Client: How does a binder grip a site where charged and polar helix faces adjoin strands bearing greasy side chains?

Consultant: It has to cover the hydrocarbon without stranding polar groups. Here a nanobody faces that problem on bacterial holo-[acyl-carrier-protein] synthase. Every structure and binding effect we discuss is a computational prediction, not a measurement.

Client: I number each chain sequentially, with no antibody scheme.

The target: MIVGIGTDIVNIERIENLITKFGYKFLNRVFTHNEIIESQKFSSPKRSSYYLAKRFAAKEAYAKATGLGIRNKITFNQIEILNDSYGRPFIILHNNTKEQLTNAMPSNHVPRIHLSLSDEYPLAIAYVIIEAI

The starting nanobody: EVQLVESGGGLVQAGGSLRLSCAASGFIFSILKDYWYRQAPGKEREWVAAIYSGGRTNYADSVKGRFTISRDNSKNTVYLQMNSLKPEDTAVYYCNVIAEVRRGNYEDYWGQGTQVTVSS

The two are predicted to dock like this:
């Protein structure tokens, strides 16, 4: 059953500005080490910013989909978005963030998270569906 | 449950070589990405190398030309061949595996670490 839906739209220039102003302070607070390393493989800073902006939008969309963001802190660097061999994005939850979602599921259900990402400069969009299965 | 076992660490003289292994046990649909990280005493954890499901590799500047990451999919094992070792390479080395453990289910696993010590 679907237990949550979230979407978020992020201005890519805002992400660029945060990186310029705060550098690794911002990056380490919001992204996993693997996400940062993956963003650095692009030859263009513009493509790196698109990559990170989509991840930021995904984490915001996830927080909205859970309904936990107002009452419980969602720790963004515990949400990891990577791509499979076909380029499809997926989410891995770590530590307390994984426990928070598991504990929010109906009895005898486990979460399955669906994610879609898109961008059209200057915007990145993410769509998250949380399914209890 | 999937578990990672690192091995191949030890004491070696500068200029020597070691081969680290990281074997994944348990049921895995496919391994998507493998990373090696290292942490020296009193320092932040540092990325070393990556290998992706298509075989493409990437290395930190400090190890390019000396280290080679590879994977044997039949054994679900990633390797780090470390040549021309320097005392600066002394650290605990950790493997990190991103796997699809069953269709549509993704997990991020860390090994317990293996010590590498390079003496002068």
């Amino acid at each position: 059953m679907i237990v949550g839906i979230g979407t978020d739209i992020v201005n890519i220039e805002r992400i660029e500005n945060l990186i310029t102003k705060f550098g690794y302070k911002f990056l380490n607070r919001v992204f996993t080490h693997n996400e940062i390393i993956e963003s650095q493989k692009f030859s263009s800073p513009k493509r790196s910013s698109y990559y990170l902006a989509k991840r930021f939008a995904a984490k915001e969309a996830y927080a909205k989909a859970t309904g936990l963001g107002i009452r419980n802190k969602i720790t963004f660097n515990q949400i990891e978005i990577l791509n499979d061999s076909y380029g499809r994005p997926f989410i891995i939850l770590h530590n307390n963030t994984k426990e928070q979602l598991t504990n929010a599921m109906p009895s005898n259900h486990v979460p399955r998270i669906h994610l879609s990402l898109s961008d059209e400069y200057p915007l990145a969009i993410a769509y998250v569906i949380i399914e209890a299965i | 449950e999937v578990q990672l076992v690192e091995s191949g660490g030890g004491l070696v003289q500068a200029g020597g070589s070691l081969r680290l292994s990281c074997a994944a046990s348990g049921f895995i649909f496919s391994i998507l990405k493998d990373y090696w990280y290292r942490q020296a005493p009193g320092k932040e954890r540092e990325w070393v190398a990556a290998i992706y499901s298509g075989g493409r590799t990437n290395y930190a500047d400090s190890v390019k030309g000396r280290f080679t990451i590879s994977r044997d999919n039949s054994k679900n094992t990633v390797y780090l061949q470390m040549n021309s070792l320097k005392p600066e390479d002394t650290a605990v080395y950790y493997c990190n595996v991103i796997a699809e453990v069953r269709r549509g289910n993704y997990e991020d696993y860390w090994g317990q670490g293996t010590q590498v010590t390079v003496s002068s």

The first step is Ser30→Arg in CDR1, where serine has no steady contact. How does binding change?

Consultant: The substitution is predicted to boost binding, and this becomes the parent, the best design so far. Arg30 only grazes target Tyr86, but binder Lys33 gains a hydrogen bond to the target's Asn83 backbone, so the benefit may be indirect.

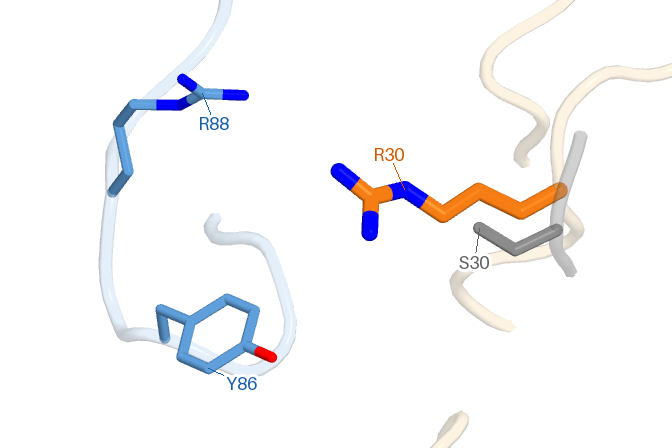
Ser30→Arg near Tyr86 and Arg88, with the old side chain gray, the new one orange and target residues blue. In every panel, a dashed line is a polar contact in that particular model; the text counts only contacts that most of the models share.

Client: CDR3's Tyr106 rests on target Phe90 and Ile92. Does Tyr106→Leu favour binding?

Consultant: It strongly disfavours predicted binding, so tyrosine stays. No reliable pose emerges. Short, branched leucine may cover those strand residues poorly.

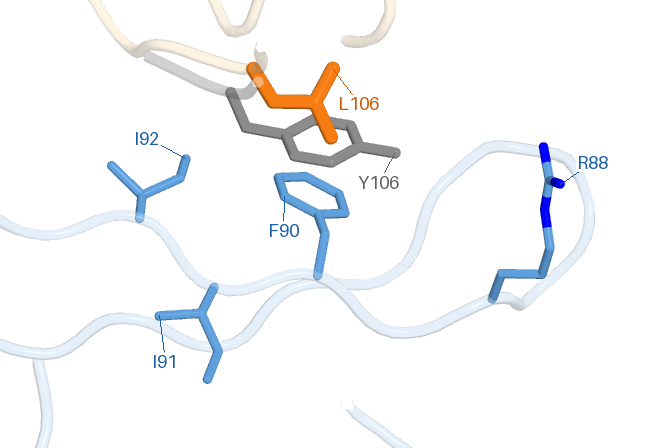
Tyr106→Leu beside target Phe90, Ile91 and Ile92.

Client: CDR1's Tyr35 touches target Asn34 and hydrogen-bonds to Glu38. What happens with Tyr35→Phe?

Consultant: Binding likely falls sharply, and the parent stands. The complex cannot be placed with confidence. Only the hydroxyl is removed, which suggests its bond to Glu38 anchors the nanobody.

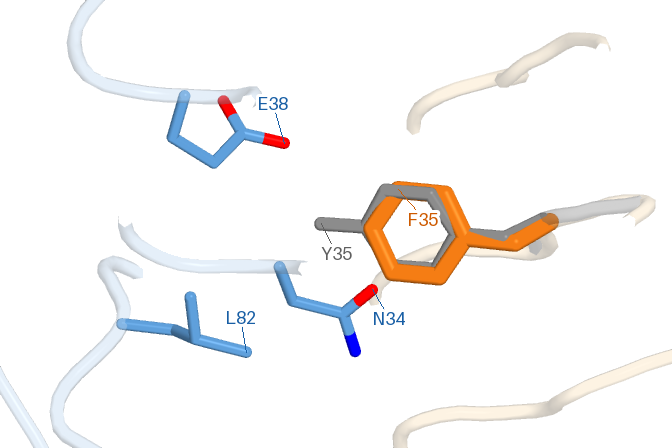
Tyr35→Phe laid onto the parent's pose, near target Asn34, Glu38 and Leu82.

Client: What is the net effect of Leu32→Pro, Tyr52→Asp and Asn105→Tyr, one in each CDR? Leu32 touches target Asp84 and Phe90, Tyr52 hydrogen-bonds to Glu38, and Asn105 has no steady partner.

Consultant: A large predicted gain, and all three carry forward. Pro32 keeps leucine's contacts, Asp52 brushes target Ser85, and Tyr105 reaches Pro111. Binder Lys33 trades target Leu82 and Asn83 for a salt bridge with Glu38, despite nearby Lys41. That bridge and the added hydrophobic contact may help, but no single substitution can take the credit.

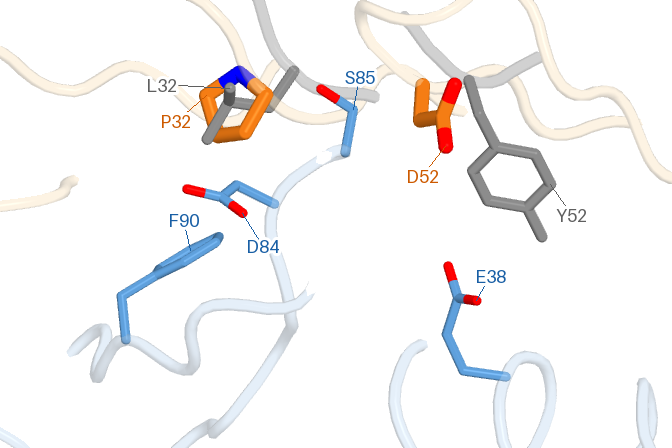
Leu32→Pro and Tyr52→Asp with target Glu38, Asp84, Ser85 and Phe90.

Client: Tyr35 still lies against target Asn34 and bonds to Glu38. How does Tyr35→Ser change binding?

Consultant: It badly erodes modelled binding and is dropped. Ser35 holds nothing, the pose shifts, and binder Lys33 and Asn96 lose their bonds to Glu38 and Asn34. The hydroxyl apparently needs the ring to carry it far enough.

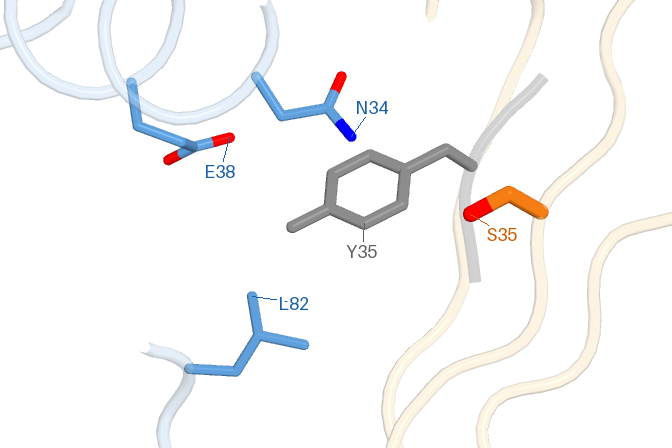
Tyr35→Ser near target Asn34, Glu38 and Leu82.

Client: CDR2's Ser53 hydrogen-bonds to target Ser85, and Tyr106 touches Phe90. Is Ser53→Gly with Tyr106→Met favourable or unfavourable?

Consultant: Neither, by prediction, so the parent remains. Gly53 gives up the bond, while Met106 spreads over target Phe90, Ile91 and Ile92. Flexible methionine may fit where leucine does not, though the parent differs and the paired effects could cancel.

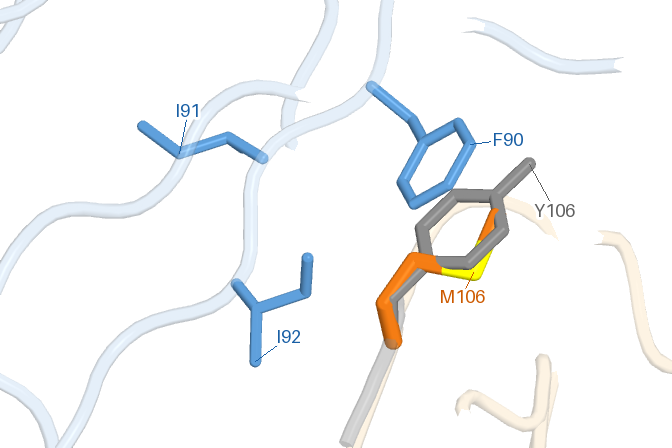
Tyr106→Met against target Phe90, Ile91 and Ile92.

Client: What happens with Arg103→Ser, Tyr105→Ile and Tyr106→Glu in CDR3? Arg103 lies against target Arg112 and bonds to it through the backbone, while the tyrosines touch Pro111 and Phe90, respectively.

Consultant: Binding likely drops steeply, and none is kept. There is no trustworthy pose to inspect. Putting a carboxylate by greasy Phe90 could be costly, but any of the three may contribute.

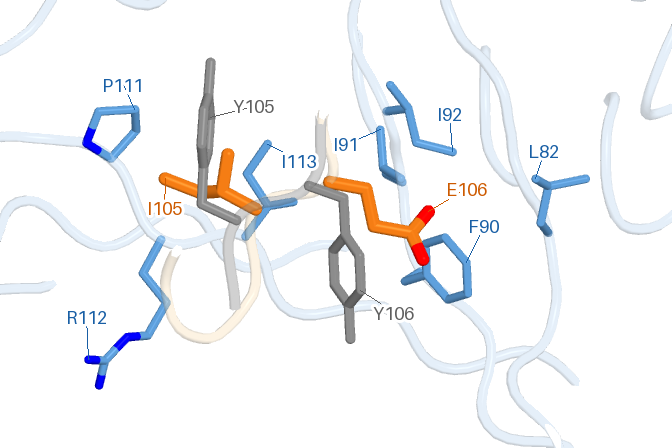
Tyr105→Ile and Tyr106→Glu laid onto the parent's pose, near target Phe90, Ile92 and Pro111.

Client: In CDR2, Gly54 grazes target Ser85 and Arg56 bonds to its backbone. What is the net effect of Gly54→Ala with Arg56→Gln?

Consultant: No net effect is predicted, and the parent stays. Ala54 still just skims Ser85 and Gln56 loses contact, so that bond seems dispensable.

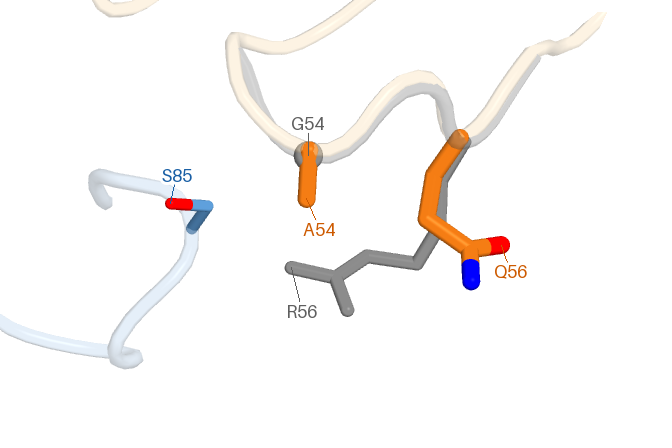
Gly54→Ala and Arg56→Gln near target Ser85.

Client: Lys33 pairs with target Glu38 near Lys41, and Tyr105 touches Pro111. How do Lys33→Phe and Tyr105→Asn change binding?

Consultant: They severely erode predicted binding and are discarded. Phe33 meets target Glu38, Leu82, Asn83 and Phe90, while Asn105 touches nothing steadily. The new packing apparently cannot replace the salt bridge and tyrosine contact together.

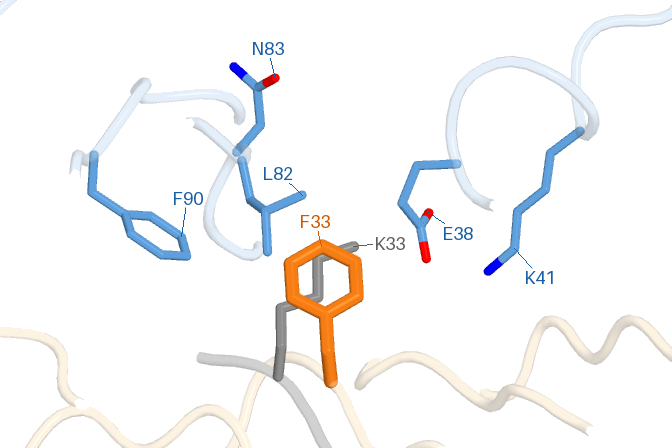
Lys33→Phe among target Glu38, Lys41, Leu82, Asn83 and Phe90.

Client: Lys33 and Tyr35 both bond to target Glu38. Does Lys33→Thr with Tyr35→Phe favour binding?

Consultant: The pair heavily disfavours modelled binding, so the parent holds. The nanobody shifts, both new residues settle on target Leu82, and binder Pro32 leaves Asp84 and Phe90. Removing these partners of Glu38 probably lets it slide.

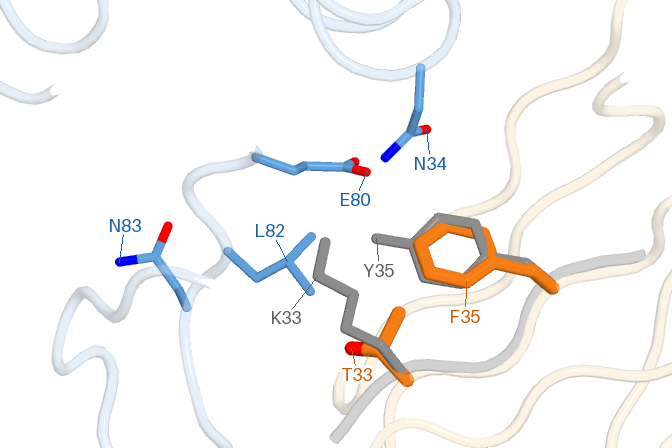
Lys33→Thr and Tyr35→Phe, with the parent laid onto the new pose, near target Asn34, Glu80, Leu82 and Asn83.

Client: Tyr105 touches target Pro111, and CDR3's Asp108 hydrogen-bonds to His94. What happens with Tyr105→Trp and Asp108→Ser?

Consultant: Binding likely goes up, and both enter the parent. Trp105 nestles among target Leu93, Lys98, Leu101, Thr102, Pro111 and Ile113, while Ser108 only brushes Ile92 and His94. The broad indole plausibly fills a largely hydrophobic pocket between helix and strands, though its effect is not isolated.

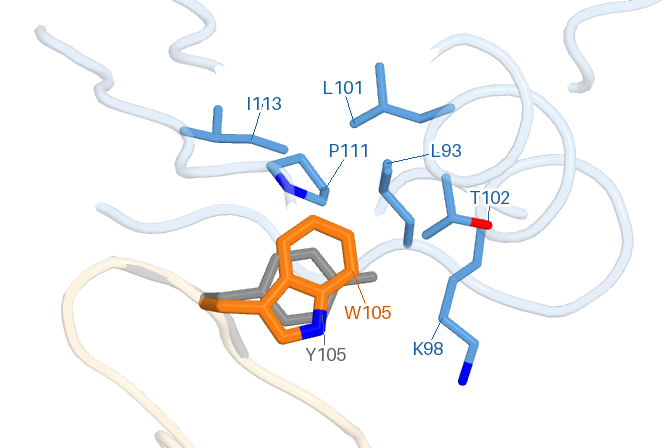
Tyr105→Trp with target Leu93, Lys98, Leu101, Thr102, Pro111 and Ile113.

Client: Trp105 occupies that pocket, and Pro32 touches target Asp84 and Phe90. What is the net effect of Pro32→Ala with Trp105→Asp?

Consultant: A predicted net loss, so neither stays. Ala32 retains only Phe90, Asp105 makes no steady contact, and binder Arg102 and Gly104 lose their backbone bonds to target Pro111 and Ile113. Emptying the pocket may loosen the neighbouring loop.

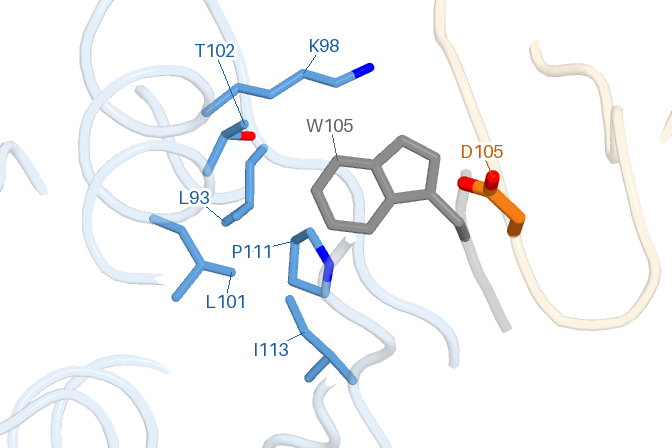
Trp105→Asp near target Leu93, Leu101, Pro111 and Ile113.

Client: Asp52 sits against target Ser85, and Tyr106 against Phe90. How do Asp52→Phe and Tyr106→Arg change binding?

Consultant: They greatly erode predicted binding and are set aside. Phe52 merely skims target Glu38, and Arg106 still touches Phe90. Charge on that greasy strand may be unwelcome, but the contacts do not explain so large a loss.

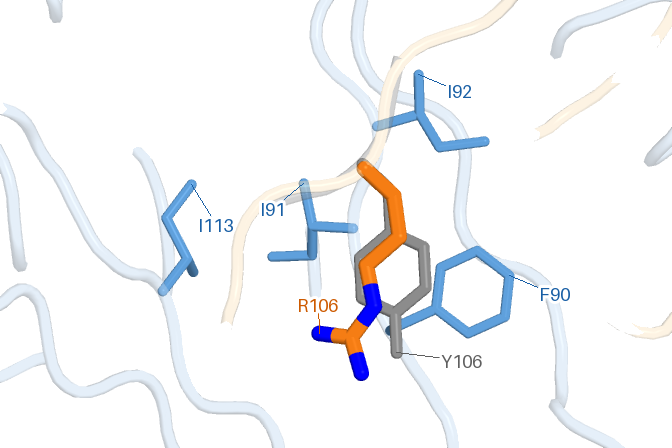
Tyr106→Arg beside target Phe90, Ile91, Ile92 and Ile113.

Client: Do Tyr35→Ala, Asp52→Gln and CDR2's Asn58→Ile favour binding? Tyr35 holds target Asn34 and Glu38, Asp52 touches Ser85, and Asn58 grazes Lys41.

Consultant: They strongly disfavour computed binding, and the parent stays. Ile58 leans on Lys41, but Ala35 and Gln52 lose contact, and binder Lys33 loses its salt bridge. Given the other variants at 35, the missing tyrosine is the likeliest cause.

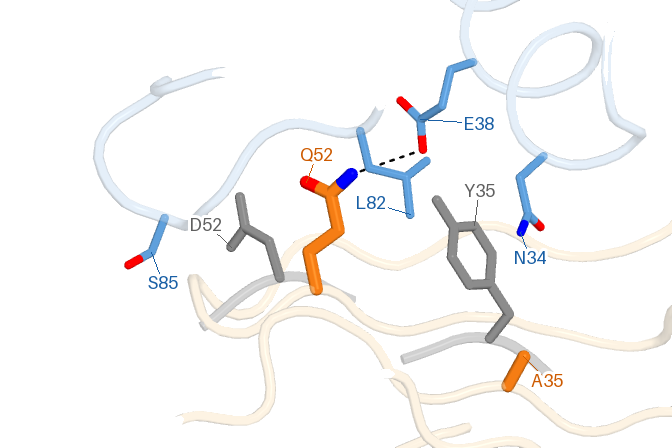
Tyr35→Ala and Asp52→Gln near target Asn34, Glu38, Leu82 and Ser85.

Client: CDR3's Ile98 covers target Leu82, Phe90 and Ile92, while Ser108 brushes Ile92 and His94. What happens with Ile98→Val and Ser108→Trp?

Consultant: Binding likely goes down, so both are dropped. Val98 keeps the same partners, and Trp108 presses against Ile92 and His94. The contacts give no clear reason, though valine may fit less snugly or tryptophan may crowd.

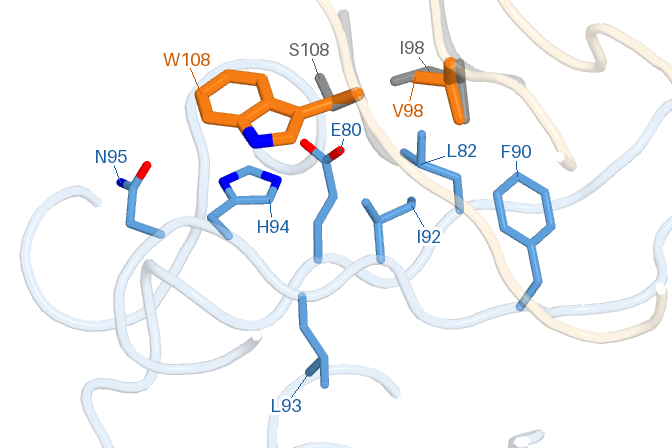
Ile98→Val and Ser108→Trp with target Leu82, Phe90, Ile92 and His94.

Client: CDR3's Gly104 bonds backbone to backbone with target Ile113. What is the net effect of Gly104→Ala?

Consultant: Essentially none is predicted, and glycine stays. Ala104 keeps the bond and touches target Arg112, so there seems to be room for a methyl but little reward.

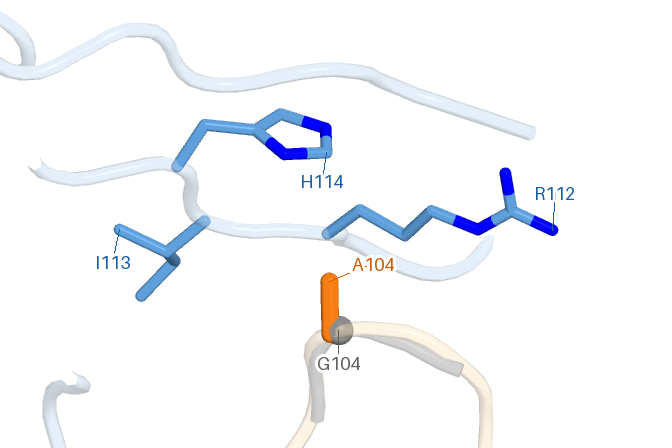
Gly104→Ala beside target Arg112, Ile113 and His114.

Client: Which design is best overall?

Consultant: The one carrying Ser30→Arg, Leu32→Pro, Tyr52→Asp, Asn105→Trp and Asp108→Ser. It is predicted to bind far better than the start, with a confidently modelled interface in which Arg30 now forms a salt bridge with target Asp84.

Its sequence: EVQLVESGGGLVQAGGSLRLSCAASGFIFRIPKDYWYRQAPGKEREWVAAIDSGGRTNYADSVKGRFTISRDNSKNTVYLQMNSLKPEDTAVYYCNVIAEVRRGWYESYWGQGTQVTVSS

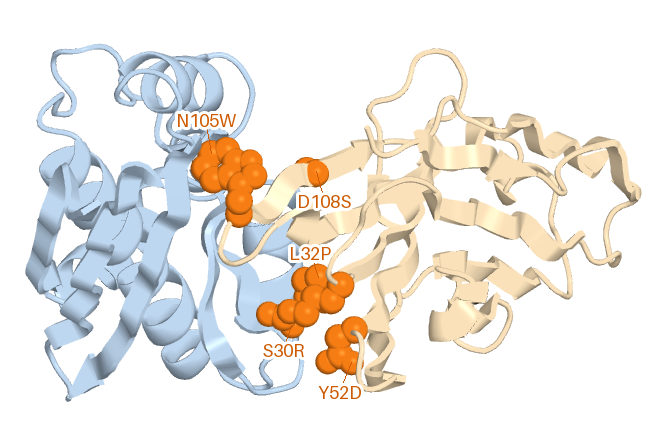
The final complex, with the target pale blue, the binder pale orange and side chains that differ from the start as orange spheres.

Client: What does this target want from a binder?

Consultant: On the polar helix, the predictions favour Tyr35 and Lys33 engaging target Glu38, with framework Tyr37 and CDR3's Asn96 bonding to Asn34. On the strands, they favour Pro32, Ile98 and Tyr106 covering Phe90 and its neighbours, with methionine a possible alternative at 106. They also favour a large aromatic at 105, best seen with tryptophan, next to backbone bonds from binder residues 102 to 104. Binder positions 54, 56 and 104 appear to tolerate modest changes.

They argue against replacing Tyr35 or putting leucine at 106. Less certainly, because these come in combinations, they disfavour losing Lys33, placing charge at 106 or leaving a small polar residue at 105.